# Minibinder design against an Acetobacteraceae Tat pathway signal sequence domain protein

Target, the Tat pathway signal sequence domain protein: MSRLPPLTGLAVALAVALGLNPAAAQQAQFCDGSLVANSAYTNLVPGARGGAQVEYHVLFQNRHAGGQRLGVRVLDITPIGKISFARVQPGFTLTAGSQAKLIMATIQIPSPGAGAPGPAQFLQALKLECRLL

Starting binder: MKVKEVSYEEFKSDLKRLTKLSEENPDFWVFIEPSGDYVYLIYGDKKNRYDSIRINKRDLSFEQRKRLLA

Folding the sequences together gives this model.
Amino acid sequence: MSRLPPLTGLAVALAVALGLNPAAAQQAQFCDGSLVANSAYTNLVPGARGGAQVEYHVLFQNRHAGGQRLGVRVLDITPIGKISFARVQPGFTLTAGSQAKLIMATIQIPSPGAGAPGPAQFLQALKLECRLL
Amino acid sequence: MKVKEVSYEEFKSDLKRLTKLSEENPDFWVFIEPSGDYVYLIYGDKKNRYDSIRINKRDLSFEQRKRLLA
Repeated sequence: MSRLPPLTGLAVALAVALGLNPAAAQQAQFCDGSLVANSAYTNLVPGARGGAQVEYHVLFQNRHAGGQRLGVRVLDITPIGKISFARVQPGFTLTAGSQAKLIMATIQIPSPGAGAPGPAQFLQALKLECRLL
Repeated sequence: MKVKEVSYEEFKSDLKRLTKLSEENPDFWVFIEPSGDYVYLIYGDKKNRYDSIRINKRDLSFEQRKRLLA
């Protein structure tokens, strides 16, 4: 009889190839592909009173096919569990083809070691609307 | 249409107020736009752009410069 190992190995390889890779999760598309988050990251800012702030940075690129300037509105940032995001800005403009690195939101956590949503989870929570300017 | 130049404390208050309006009203939009020596808040509804608010970049706090200027 044939051996029973390891379709497990193939399944893991297929999952990685199908975009369950954390690096692939950094990049996200918005506004039907006209706006792309090329990267996102968190920055931890320790507080004076033992807590900490986590900043959510996103590098956006305007990839509108018609080469138009975008106004990008933040519609919502969906809470993750009990964590609600404080929006840093309601919206921004971005000229055709350009990139901008922006702090989009912050959260407060009780200590620097407390858990916080990762950049990929943040991008999934971020709801944006684009208008041509 | 006019542009109102504001103090830092007014800018903070205006940004907070306009952000809340944008969160509560699907038709209301606000964009932060650095341009030249100023940071502008431009805003409007479904049909119109309203007056703008601006602050000189020199009048922003260090923390606000970090957050608003790329």

All structures and binding effects described here came from a prediction model, not from laboratory tests.

Step 1. Binder glutamate 63 was mutated to aspartate and alanine 70 to valine. Glu63 had sat near the like charge of target Glu55, and Ala70 had grazed target Lys101. Swapped into the starting design, the pair left predicted binding about the same, and neither was kept. Asp63 made no lasting contact and Val70 only brushed target Ala100 and Leu102, suggesting that neither added useful surface.

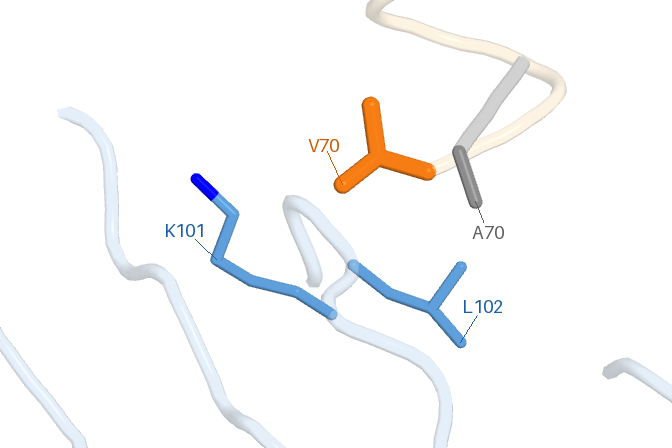
Alanine 70 to valine near target Lys101 and Leu102, with the old side chain gray, the new one orange and target residues blue. These views use one predicted model apiece and draw its polar contacts as dashes; the text goes by what most predictions agree on, which may be fewer bonds.

Step 2. Isoleucine 32, in the binder's first strand, became phenylalanine. It had rested against target Gln89 and Pro90, with a backbone hydrogen bond to Gly91. The complex was predicted to be about as stable as before, so isoleucine stayed. Phe32 added a backbone bond to target Thr93 but lost Gln89, and gains and losses elsewhere apparently cancelled.

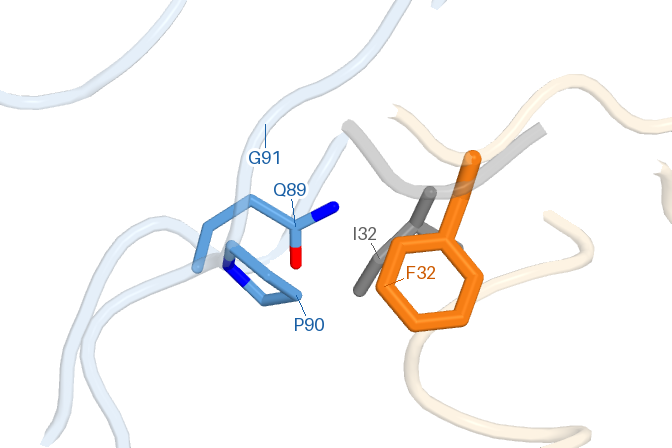
Isoleucine 32 to phenylalanine beside target Gln89, Pro90 and Gly91.

Step 3. Binder phenylalanine 31 became arginine and alanine 70 became leucine. Phe31, in the first strand, had lain across target Gly71, Val72, Arg73, Gly91, Phe92, Thr93 and Arg131, while Ala70 had skimmed Lys101. Against the reference, still the starting design, the variant was predicted to bind far more weakly and was dropped. It could not be placed reliably. Arginine plausibly suited this flat, arginine-flanked patch poorly, though the two mutations were not separated here.

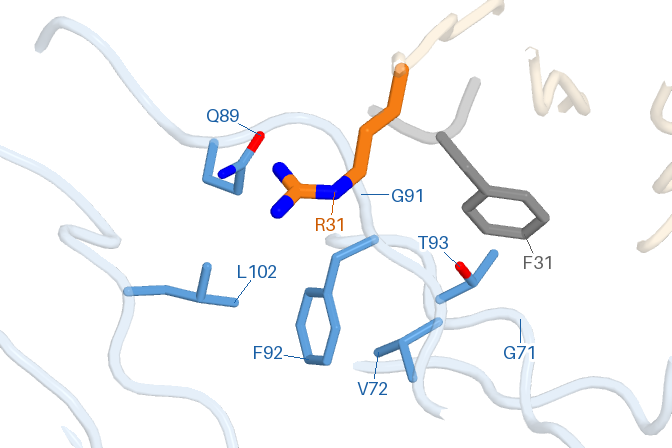
Phenylalanine 31 to arginine near target Gly71, Val72, Gly91, Phe92 and Thr93.

Step 4. Binder phenylalanine 31, covering that same patch, was mutated alone to asparagine. The prediction was a large impairment, and the mutation was discarded. No dependable binding arrangement emerged. A small polar amide probably could not cover the surface that the target's two glycines left open to a ring.

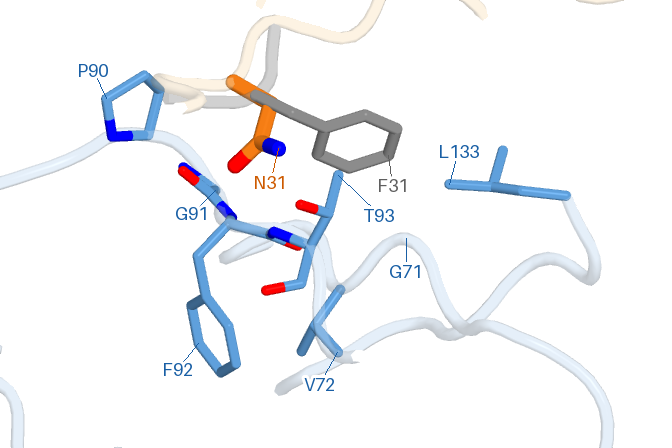
Phenylalanine 31 to asparagine, superposed near target Gly71, Val72, Gly91 and Phe92.

Step 5. Lysine 46, in a binder loop and without a persistent target contact, became glutamate. The model indicated a stronger interface, and this became the reference. Glu46 lay against target Arg131 and formed a salt bridge, a likely source of the gain. The binder also shifted: its Thr19 and Ser22 reached target Gln89 and its Asp27 bonded to Arg131, while Thr19's packing with Pro90 and two backbone bonds to Arg73 were lost.

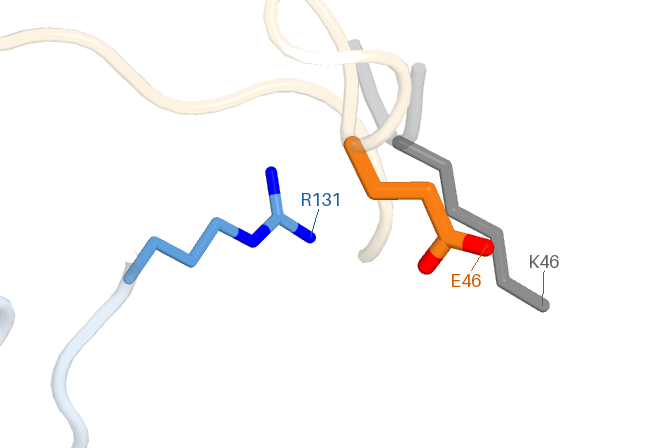
Lysine 46 to glutamate, superposed beside target Arg131.

Step 6. Binder phenylalanine 31 became valine. In the shifted arrangement, the ring had touched target Gly71, Val72, Gly91, Phe92, Thr93 and Leu133. Given valine, the binder was expected to bind far worse, so phenylalanine stayed. The model found no convincing placement, suggesting that a short hydrophobic branch could not span the patch.

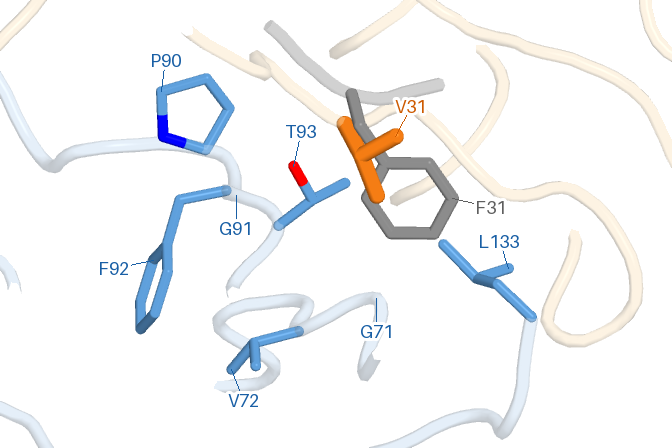
Phenylalanine 31 to valine near target Val72, Gly91, Phe92 and Leu133.

Step 7. Binder glutamate 46, the salt-bridge partner of target Arg131, became glutamine. Swapped into the reference, it severely impaired predicted binding and was not kept. The complex was no longer modelled with confidence. Glutamine has nearly the same shape, which pointed to the charge, although that did not explain why the original lysine had been tolerated.

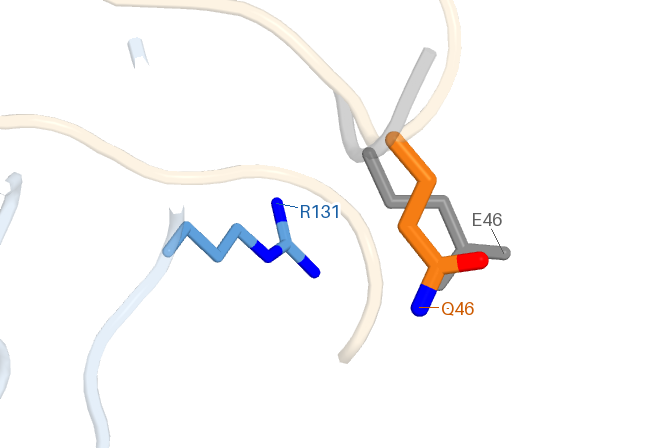
Glutamate 46 to glutamine, superposed beside target Arg131.

Step 8. Valine 30, in the binder's first strand, became alanine. It had leaned on target Pro90 and made a backbone bond to Gly91. The complex was predicted to be less stable, and valine was retained. Ala30 kept the backbone bond but no longer reached the proline, and binder Phe31 lost target Val72. Reduced nonpolar packing was the likely cost.

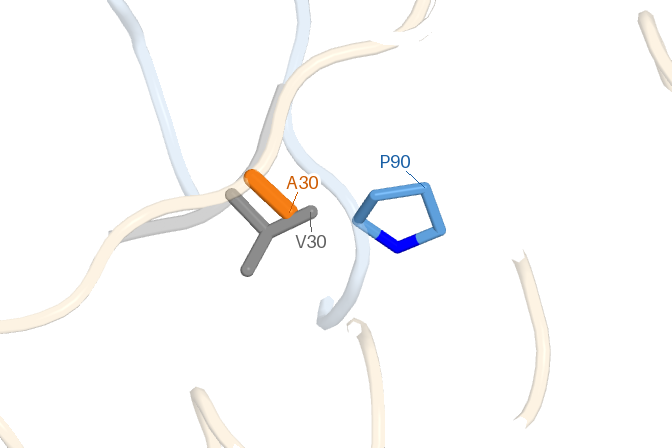
Valine 30 to alanine beside target Pro90.

Step 9. Binder serine 35 became glutamine and alanine 70 became leucine. Ser35 had made no regular target contact, while the terminal Ala70 had touched target Phe85 and formed a backbone hydrogen bond with Arg87. The variant was predicted to bind tighter than the reference and replaced it. Gln35 stayed clear of the target and Leu70 only grazed Ile103, so their own contacts did not explain the gain, and neither could be credited alone. Elsewhere some contacts lapsed, while binder Trp29 reached target Val72 and binder Lys66 paired with target Glu55.

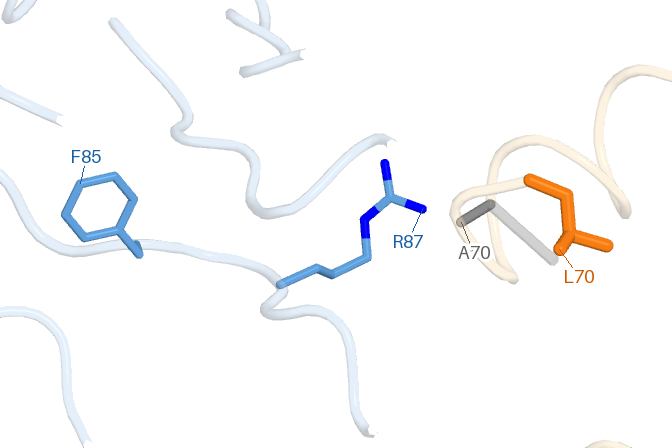
Alanine 70 to leucine near target Phe85 and Arg87.

Step 10. Binder phenylalanine 31, then against target Gly71, Gly91, Phe92, Thr93 and Leu133, became glutamine. The model pointed to a large impairment, and the reference stood. The binder's position was left unresolved. Although longer than asparagine, glutamine presumably still lacked the broad nonpolar face needed.

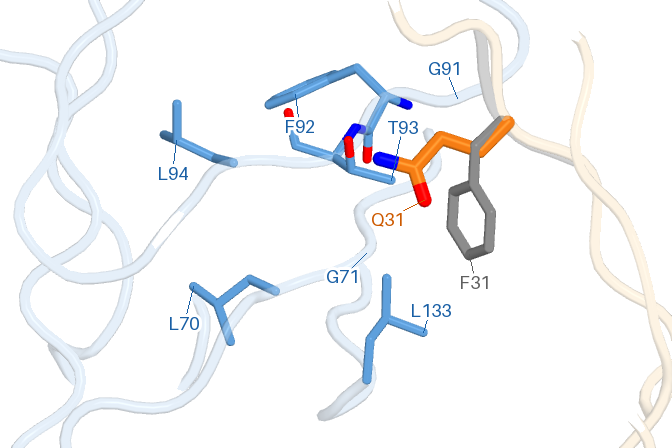
Phenylalanine 31 to glutamine, superposed near target Gly71, Gly91, Phe92 and Leu133.

Step 11. Arginine 67, in the binder's second helix and only lightly touching target Arg87, became histidine. The model indicated a much weaker interface, so arginine stayed. His67 made no lasting target contact. Losing so marginal a contact did not account for an effect this large.

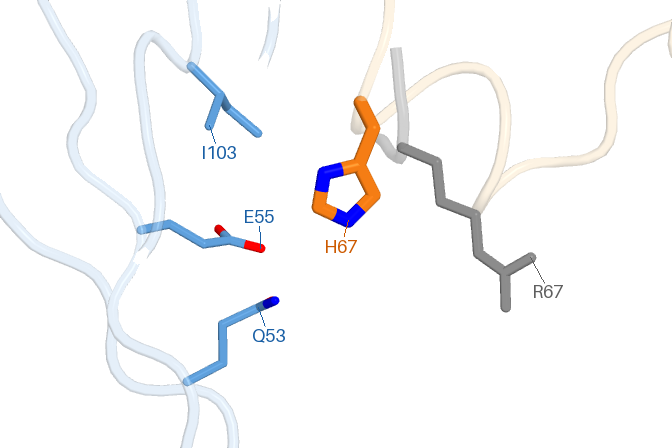
Arginine 67 to histidine, superposed near target Gln53, Glu55 and Ile103.

Step 12. Tyrosine 50, in a binder loop, became aspartate. It had hydrogen-bonded to target Arg131 and rested against Leu133. With aspartate, the binder was expected to bind far worse, and the mutation was dropped. Asp50 held neither contact, and despite some new packing elsewhere, binder Leu69 lost target Arg87 and Val88. A short acid probably could not replace the ring's reach and nonpolar surface.

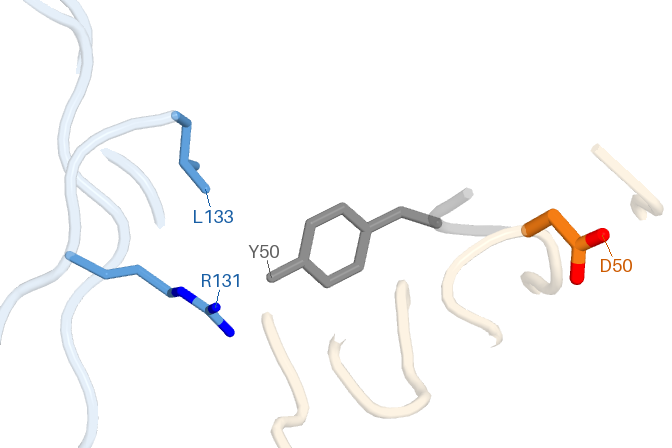
Tyrosine 50 to aspartate near target Arg131 and Leu133.

Step 13. Binder leucine 15 became glutamate and leucine 69 became arginine. Leu15, in the first helix, had touched target Pro90. Leu69, in the tail, had nestled among target Arg87, Val88, Gln89 and Ile103, with a backbone bond to Gln89. Swapped into the reference, the pair impaired predicted binding and was discarded. Glu15 still met Pro90, but Arg69 kept only Ile103. Either new charge may have been ill suited to these largely nonpolar contacts.

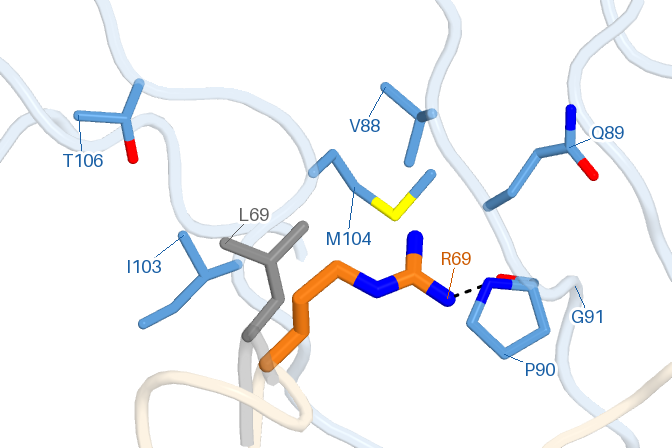
Leucine 69 to arginine near target Val88, Gln89 and Ile103.

Step 14. Binder glutamate 46 became serine and tyrosine 50 became glutamate. Both had engaged target Arg131, and Tyr50 also Leu133. The complex was predicted to be far less stable, and neither was kept. Ser46 made no regular contact, and Glu50 paired with target Arg69 instead. That salt bridge apparently could not offset losing both holds on Arg131, consistent with steps 7 and 12.

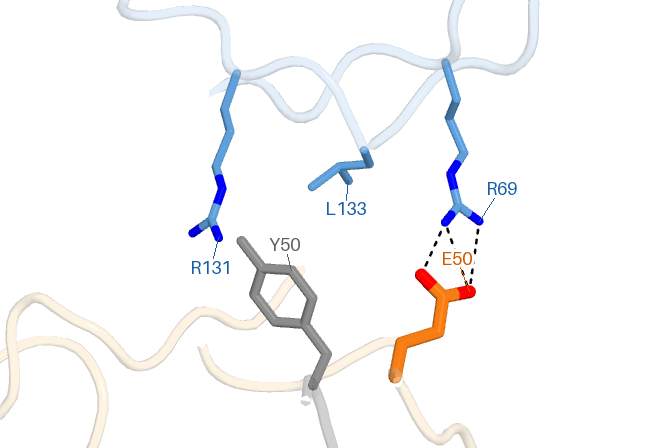
Tyrosine 50 to glutamate near target Arg69, Arg131 and Leu133.

Step 15. Threonine 19, in the binder's first helix and just brushing target Pro90, became valine. The variant was predicted to bind tighter than the reference and took its place. Val19 settled against Pro90, although binder Phe28 lost a backbone bond to target Arg73. Exchanging a hydroxyl for a methyl probably gave the proline ring a better nonpolar partner of similar size.

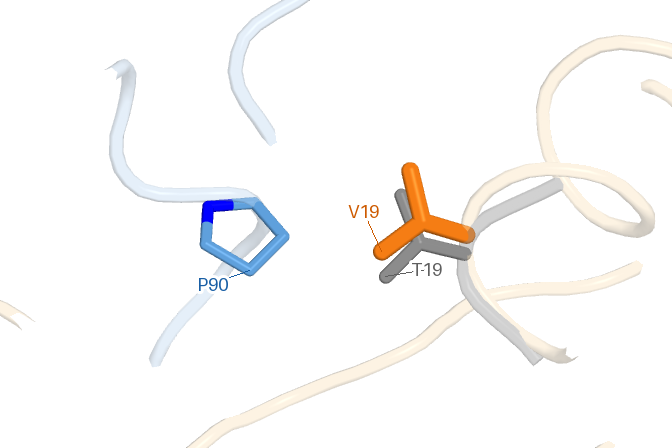
Threonine 19 to valine beside target Pro90.

Step 16. Binder lysine 66 became arginine and leucine 70 became glycine. Lys66, in the second helix, had formed a salt bridge with target Glu55, and Leu70 had grazed target Ile103. The prediction was an impairment, so both were dropped. Arg66 kept the bridge and Gly70 made only faint contacts, but binder Leu69 lost target Arg87, Val88 and Gln89. Glycine may have loosened the tail, though its effect was not isolated.

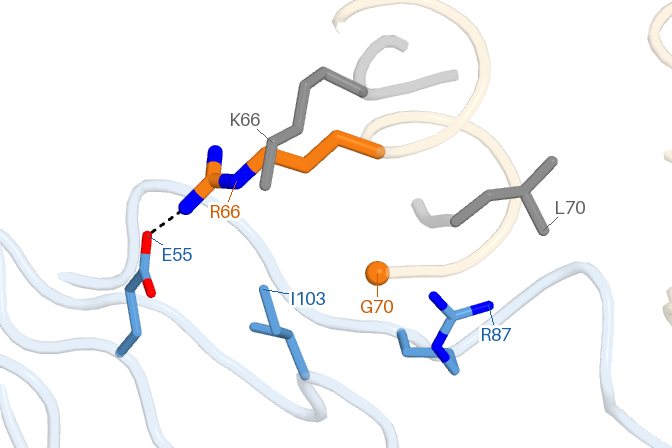
Lysine 66 to arginine and leucine 70 to glycine, superposed near target Glu55, Arg87 and Ile103.

Step 17. Binder phenylalanine 31 became leucine and leucine 70 became glycine. Phe31 had covered target Gly71, Val72, Gly91, Phe92, Thr93 and Leu133, while Leu70 had skimmed Ile103. The model indicated a far weaker interface, and the reference stood. No reliable placement was found. Glycine may have contributed, but the other position 31 variants suggested that even leucine could not replace the flat ring.

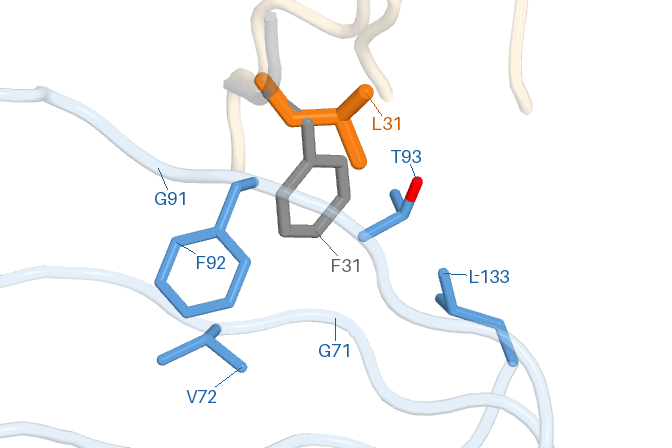
Phenylalanine 31 to leucine, superposed near target Gly71, Val72, Gly91 and Phe92.

The best design came from step 15 and carried threonine 19 to valine, serine 35 to glutamine, lysine 46 to glutamate and alanine 70 to leucine. Its interface was modelled confidently, with predicted binding far better than at the start.

Final binder: MKVKEVSYEEFKSDLKRLVKLSEENPDFWVFIEPQGDYVYLIYGDEKNRYDSIRINKRDLSFEQRKRLLL

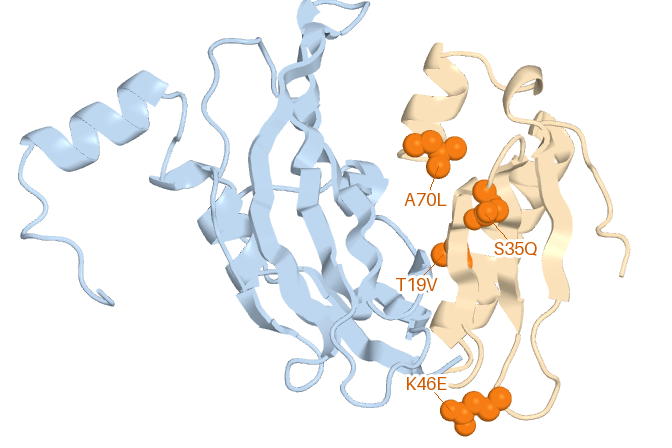
The final complex, with the target pale blue, the binder pale orange and side chains differing from the start as orange spheres.

The predictions favored a binder strand with Phe31 spread over the target surface around Gly71 and Gly91, and a backbone bond from position 32 to Gly91. Binder Trp29 and Glu33, never varied, flanked it, the first covering target Gly71 to Arg73 and Glu129 to Arg131, the second engaging target Arg69 and Thr93. Target Arg131 was best served by an acid at binder position 46 and tyrosine at 50. Around target Pro90, the model preferred valine at binder positions 19 and 30. The binder's far end did best with Lys66 facing target Glu55, Leu69 beside target Val88 and Ile103 and, for unclear reasons, Arg67.

The predictions argued against nonaromatic residues at binder position 31, neutralizing 46, an acid at 50, shrinking 30 and histidine at 67. Less certainly, because they were tried only in pairs, they disfavored charges at 15 and 69, arginine at 66 and glycine at 70.